# Reshaping a minibinder against a TfoX domain protein

A lone tryptophan sat on a strand of our binding site, a surface it shared with several methionines, a phenylalanine and a few positively charged side chains. The target was the TfoX N-terminal domain-containing protein from Micrococcus terreus.

Target sequence: MTTRADCPDSTGLRPSQAEYLLRTMIAGRTDVAGDVQEKTMFGQRAFMVRGALAVTIGTDGLLVRVDPDRSALLQGRPGAEPARMGQKSMGPSWIRVDTAVLDAEALADWLSEAIDYNDLLTLP

The starting design was a helical minibinder of 66 residues: QMSEEEFEEFVEFVAYTFDLGEEYEELKKKGISIKNIAKEFYKIMMSDKSNVRESAREFLEELLKQ

Predicted starting complex, target first:
Amino acid sequence: MTTRADCPDSTGLRPSQAEYLLRTMIAGRTDVAGDVQEKTMFGQRAFMVRGALAVTIGTDGLLVRVDPDRSALLQGRPGAEPARMGQKSMGPSWIRVDTAVLDAEALADWLSEAIDYNDLLTLP
Amino acid sequence: QMSEEEFEEFVEFVAYTFDLGEEYEELKKKGISIKNIAKEFYKIMMSDKSNVRESAREFLEELLKQ
Repeated sequence: MTTRADCPDSTGLRPSQAEYLLRTMIAGRTDVAGDVQEKTMFGQRAFMVRGALAVTIGTDGLLVRVDPDRSALLQGRPGAEPARMGQKSMGPSWIRVDTAVLDAEALADWLSEAIDYNDLLTLP
Repeated sequence: QMSEEEFEEFVEFVAYTFDLGEEYEELKKKGISIKNIAKEFYKIMMSDKSNVRESAREFLEELLKQ
């Protein structure tokens, strides 16, 4: 009977909460923290690692760059779907995730997938 | 319509998601019109082309030759 405007179910993150958590989690990862740049891109907050885009977050959810060989497996996760730009596919590396179905642990798992692939792209 | 900032943000987003960030940054150094890049990227995204990434790459590479 009582409905509070800011009382979502216990599993969902708003985009602003996801952004804060991403920033905090990245800052705590000594393996990448010194190599991160944030940029605003097309209304999304982008986290760049060693010059390559790893994740973005905005009102359209989380955009994650993943190993394309893992993409089919990762697309089975809650709220995940192939990312599109308009009606065009962005390719298998790009997954869009609805933050409303994510908790902090799931978000950290997505961040780890992004950093793992970023390591393949950017480390010798 | 869109401001200069909005054109740049759009072009930057497309370029970095298509692995064209280096090409984009070089074109910026050359003073190439961001608005022209945005218009062409928009045309590519709205087209019937099947490989929009390659089309965007070809366009930026051609601009770099100029």

All structures and binding effects here were computed, and none was tested by experiment. Each round made one or more replacements in the incumbent, the best binder so far. Residues belong to the binder unless I assign them to the target.

## Round 1: Glu9Gln

The predicted effect of Glu9Gln on binding was neutral. In helix 1, glutamate had grazed the target from Thr40 to Gly43. Glutamine settled against target Thr40 and Met41 without evident benefit, so the starting design stayed.

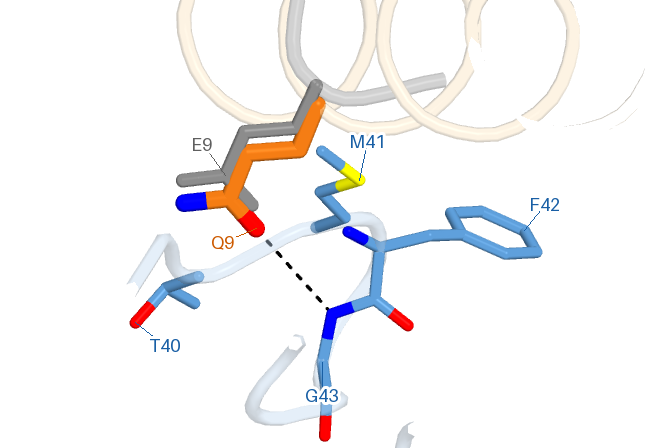
Glu9Gln, with the old side chain gray, the new one orange, and target Thr40, Met41, Phe42 and Gly43 blue. Here and below, any dashes link polar atoms that lie close in one sampled model; the description keeps to bonds found in a majority of the models.

## Round 2: Tyr16Met

With Tyr16Met, the binder was predicted to bind worse. The helix 1 tyrosine had rested on target Met41 and Met48. The variant could not be placed reliably and was dropped; perhaps a flat ring suited those methionines better than a flexible chain.

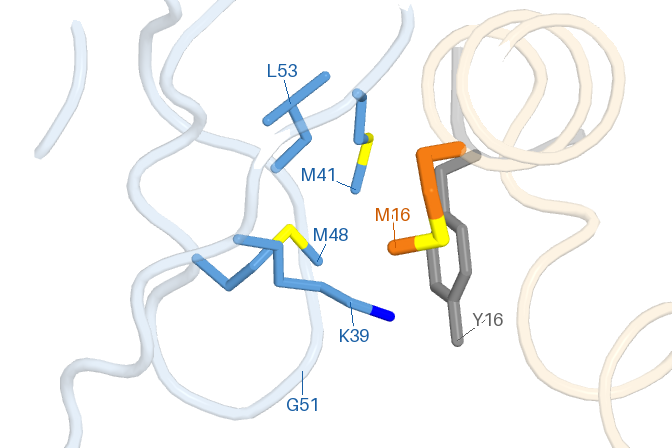
Tyr16Met beside target Lys39, Met41 and Met48.

## Round 3: Glu9Phe, Glu12Val and Asp19Tyr

With Glu9Phe, Glu12Val and Asp19Tyr, modelled binding deteriorated relative to the incumbent. Glu12 in helix 1 had formed a salt bridge with target Lys39, and the loop residue Asp19 another with target Arg65. Removing both charges may have hurt, but the pose was uncertain and no single replacement could be blamed.

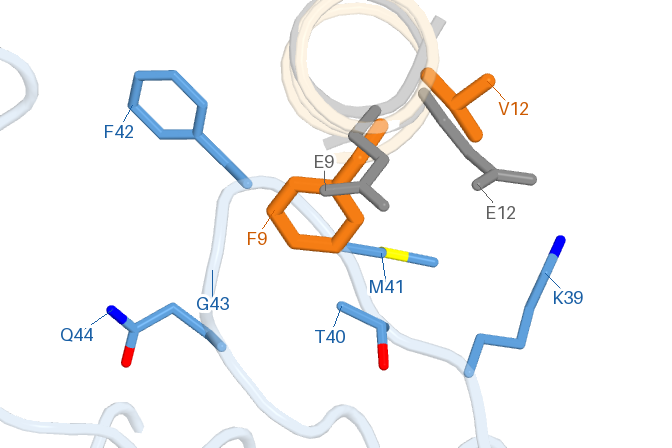
Glu9Phe and Glu12Val, laid onto the earlier pose, along target Lys39 to Gln44.

## Round 4: Asn51Pro

With Asn51Pro in place, the modelled binder plausibly bound about the same. Asparagine in helix 4 had no steady partner, and proline only brushed target Lys88 and Ser89. Backbone hydrogen bonds to target Lys88 vanished while packing appeared elsewhere, possibly an even trade. The incumbent stayed.

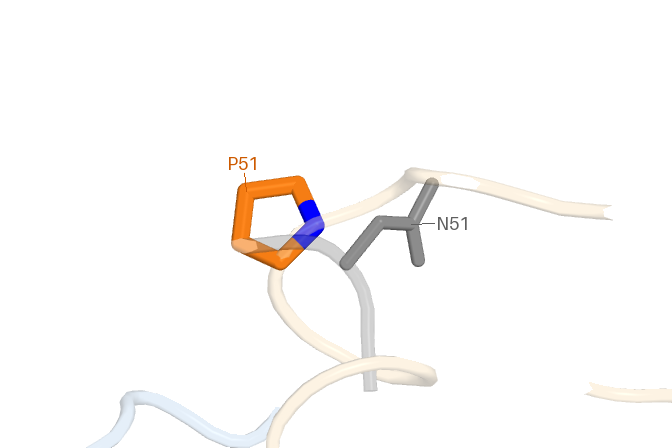
Asn51Pro, with no target residue near enough to draw.

## Round 5: Lys49Asp

With Lys49Asp, the binder appeared to match the incumbent in predicted binding. The pose shifted, and this loop position, Ser47 and Val52 all let go of target Lys88, suggesting that those particular contacts were dispensable. The replacement was not kept.

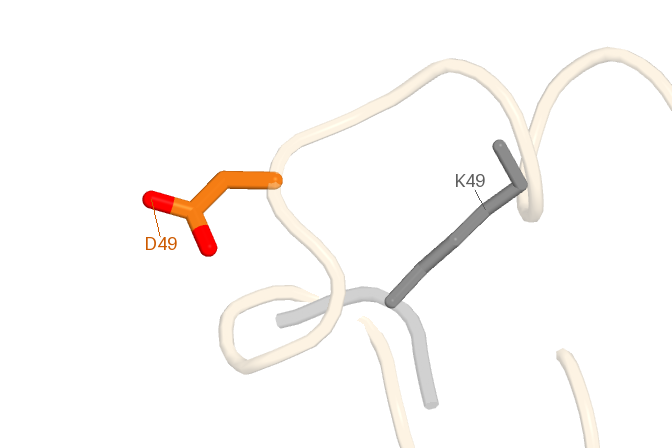
Lys49Asp, with the old binder laid onto the new pose and no target residue nearby.

## Round 6: Phe10Arg

With Phe10Arg, the design likely ranked above the incumbent in computed binding. Both side chains leaned from helix 1 onto target Phe42, but the pose shifted. Glu58 gained a salt bridge with target Lys88, which Ser47, Lys49 and Val52 released, and Phe18 reached target Met85. Arginine can lie favorably against an aromatic ring, though the rearrangement may have mattered as much. Arg10 was carried forward.

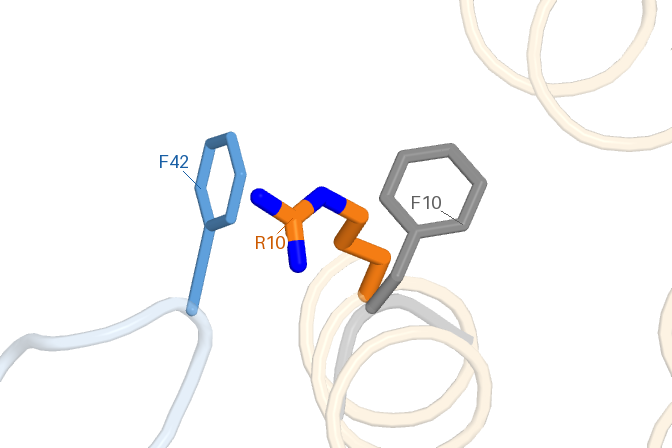
Phe10Arg beside target Phe42.

## Round 7: Ser55Trp

The predicted effect of Ser55Trp was strongly favorable for binding. The helix 4 serine had touched target Lys88 and hydrogen-bonded to the backbone of target Ser89. Tryptophan instead spread across target Met85, Lys88 and Met90. Covering those methionines with a broad ring probably outweighed their lost contacts with Val14, Thr17 and Phe18. Glu9 also gained a hydrogen bond to the backbone of target Phe42. This became the incumbent.

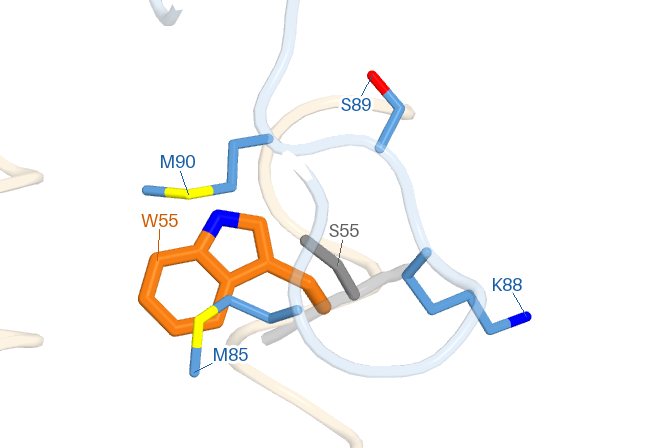
Ser55Trp among target Met85, Lys88, Ser89 and Met90.

## Round 8: Thr17Ala, Asn51Pro and Val52Glu

With Thr17Ala, Asn51Pro and Val52Glu, the binder was expected to bind far worse. In helix 1, Ala17 kept threonine's contact with target Trp94, and its backbone hydrogen-bonded to target Arg65. Pro51 had no steady partner, and Glu52, like valine, only skimmed the target. These contacts did not explain the loss, and the combination was discarded.

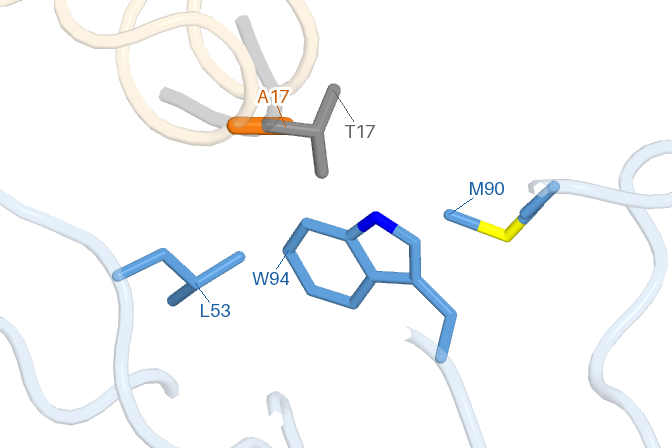
Thr17Ala near target Leu53, Met90 and Trp94.

## Round 9: Asp19Trp

With Asp19Trp, predicted binding deteriorated sharply against the incumbent. A small acid paired with target Arg65 gave way to a bulky neutral ring, and no dependable pose emerged. Lost charge, added bulk or both could have been responsible.

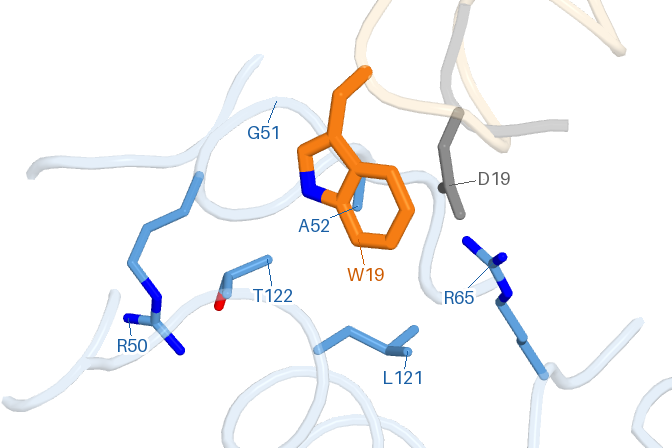
Asp19Trp with target residues including Ala52, Arg65 and Leu121.

## Round 10: Thr17Ala

With Thr17Ala alone, the modelled binder plausibly bound far worse, enough to account for round 8. Alanine again touched target Trp94 and bonded through its backbone to target Arg65, while Phe59 lost target Phe42. Threonine's branched side chain may have filled the space beside the tryptophan more completely.

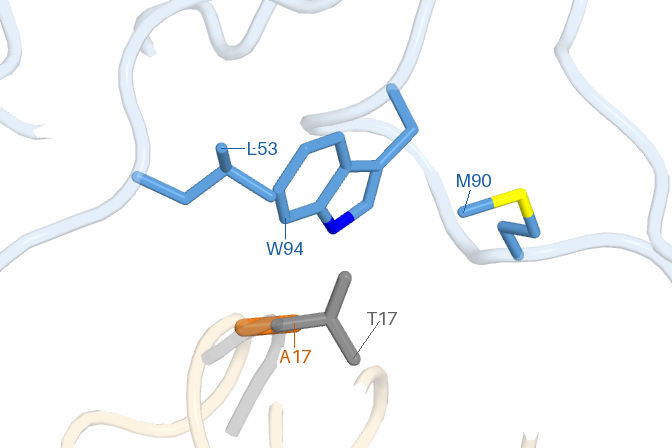
Thr17Ala beside target Leu53, Met90 and Trp94.

## Round 11: Ile32Lys, Asn51Pro and Val52Glu

With Ile32Lys, Asn51Pro and Val52Glu, the design appeared in the predictions to outbind the incumbent. Neither loop position 32 nor position 51 held the target steadily, before or after. In helix 4, Glu52 packed against target Gly91 and Pro92, which valine had only grazed. That closer fit may have helped, but no replacement was isolated, and all three were carried forward.

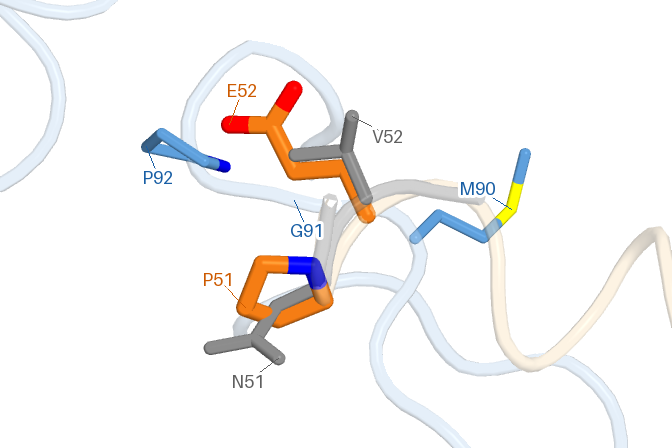
Val52Glu and Asn51Pro with target Met90, Gly91 and Pro92.

## Round 12: Asp19Asn

With Asp19Asn, the design likely ranked below the incumbent in predicted binding. The salt bridge to target Arg65 became a hydrogen bond, and new hydrogen bonds from Tyr16 and Thr17 did not compensate. Since asparagine is nearly aspartate's size, the charge itself seemed to matter.

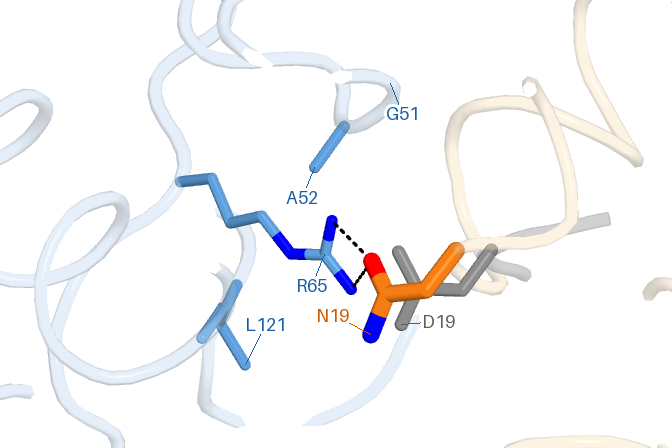
Asp19Asn near target Gly51, Ala52, Arg65 and Leu121.

## Round 13: Thr17Ala

On the updated incumbent, the computed effect of Thr17Ala was strongly unfavorable for binding. Alanine's own contacts repeated those of round 10, but this time Glu9 lost target Thr40 and Trp55 lost target Lys88, while other contacts formed. A recurring penalty amid differing side effects pointed to threonine itself.

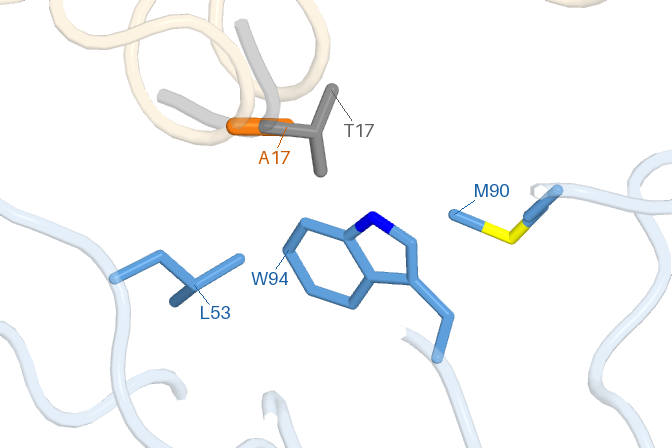
Thr17Ala with target Leu53, Met90 and Trp94.

## Round 14: Tyr16Met, Thr17Ala and Phe59Glu

With Tyr16Met, Thr17Ala and Phe59Glu, the binder was predicted to bind far worse. Met16 kept target Met41 and Met48 but lost target Lys39. In helix 4, Phe59 had covered target Phe42 and Met85, whereas glutamate hardly reached the methionine. Thr17Ala was already costly alone, so the others' share remained unclear.

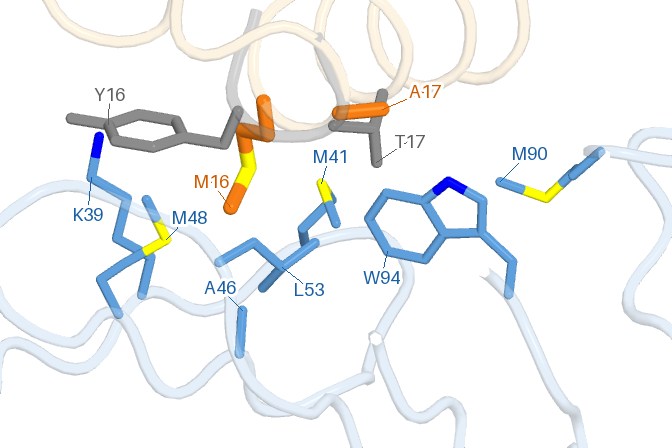
Tyr16Met and Thr17Ala with target residues including Lys39, Met41, Met48 and Trp94.

## Round 15: Arg10Glu, Glu25Asp and Glu54Gln

With Arg10Glu, Glu25Asp and Glu54Gln, modelled binding deteriorated greatly relative to the incumbent. The pose shifted and position 10 left target Phe42. The shorter Asp25 in helix 2 lost a salt bridge to target Lys39, and neutral Gln54 in helix 4 lost one to target Lys88. Any of these could have contributed.

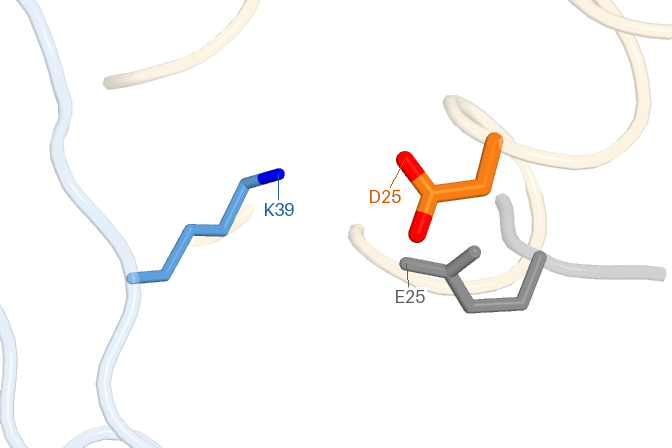
Glu25Asp beside target Lys39.

## Round 16: Tyr16His

With Tyr16His in place, the binder plausibly bound about the same in the calculations. Histidine retained target Met41 and Met48, and hydrogen-bonded to target Lys39 where tyrosine had packed against it. Alongside round 2, this suggested that a ring was the useful feature. The incumbent kept its tyrosine.

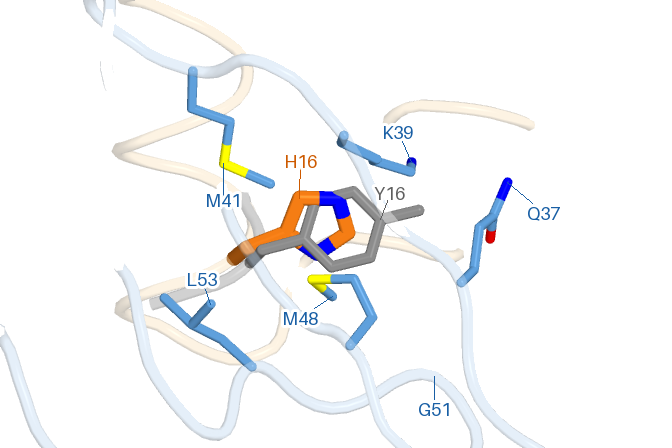
Tyr16His with target residues including Lys39, Met41 and Met48.

## Round 17: Glu54Lys

With Glu54Lys, the design appeared to fall far short of the incumbent in predicted binding. A salt bridge to target Lys88 was exchanged for two positive charges close together, presumably turning attraction into repulsion.

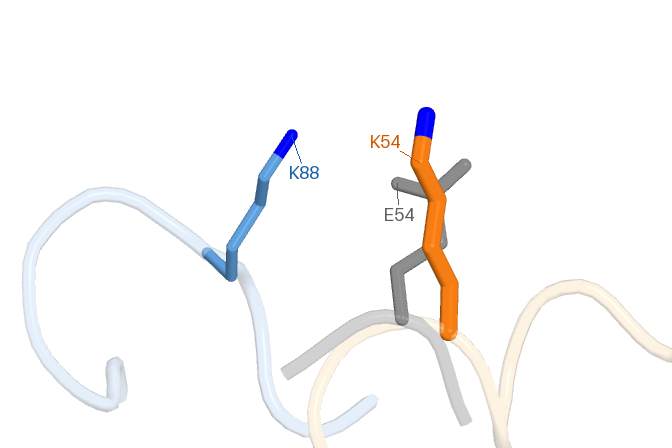
Glu54Lys beside target Lys88.

## Round 18: Glu54Arg

With Glu54Arg, the design likely ranked far below the incumbent in computed binding. Arginine scarcely met target Lys88, so losing glutamate's packing and salt bridge may have been damaging even without close repulsion.

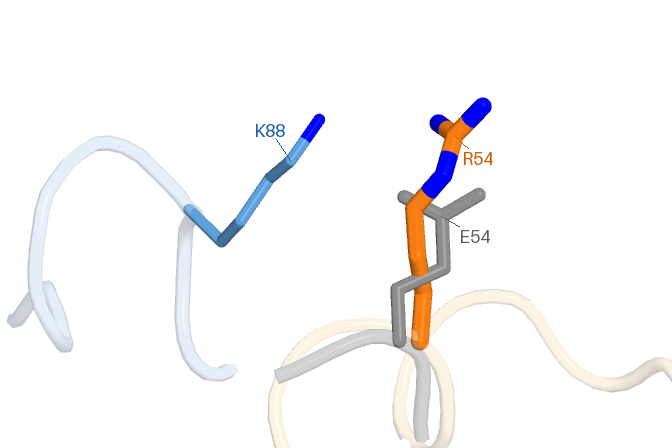
Glu54Arg beside target Lys88.

## Round 19: Glu12Leu, Asp19Asn and Phe59Glu

The predicted effect of Glu12Leu, Asp19Asn and Phe59Glu was strongly unfavorable for binding. Leu12 kept target Met41 but lost the bridge to target Lys39, Asn19 offered target Arg65 only a hydrogen bond, and Glu59 largely withdrew from target Phe42 and Met85. The drop exceeded that of Asp19Asn alone, implicating one or both companions.

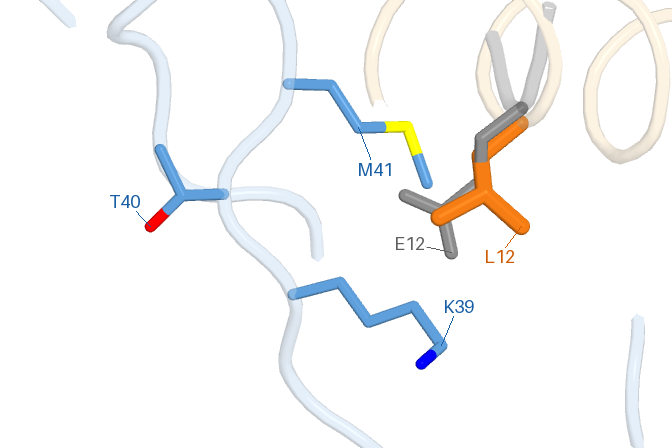
Glu12Leu near target Lys39, Thr40 and Met41.

## The final design and what the target wanted

The best design came from round 11, carried Phe10Arg, Ile32Lys, Asn51Pro, Val52Glu and Ser55Trp, and was predicted to bind far better than the start, with a confidently modelled interface.

Final sequence: QMSEEEFEERVEFVAYTFDLGEEYEELKKKGKSIKNIAKEFYKIMMSDKSPEREWAREFLEELLKQ

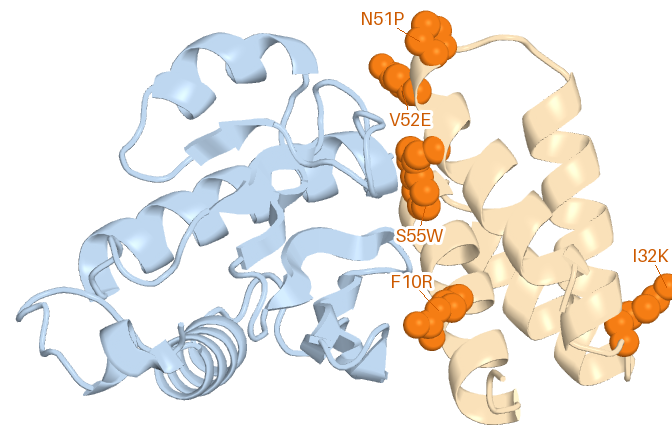
The final complex, with the target pale blue, the binder pale orange and the replaced side chains as orange spheres.

The predictions favored aromatic side chains from helices 1 and 4 over the target's methionine-rich surface. Trp55, on target Met85 and Met90, brought the largest gain. Phe13 and Phe59 covered target Phe42 and Met85, though neither was varied alone. Position 16 accepted tyrosine or histidine against target Met41 and Met48. Threonine was preferred at 17, beside target Trp94, and arginine at 10, on target Phe42.

Around that core, the predictions favored acids facing the target's positive charges: Asp19 for target Arg65, Glu54 and Glu58 for target Lys88, and Glu12 and Glu25 for target Lys39. Single replacements supported this at 19 and 54. The changes to avoid, by these predictions, were removing the charge at 19, reversing it at 54, shrinking Thr17 to alanine and trading the ring at 16 for methionine.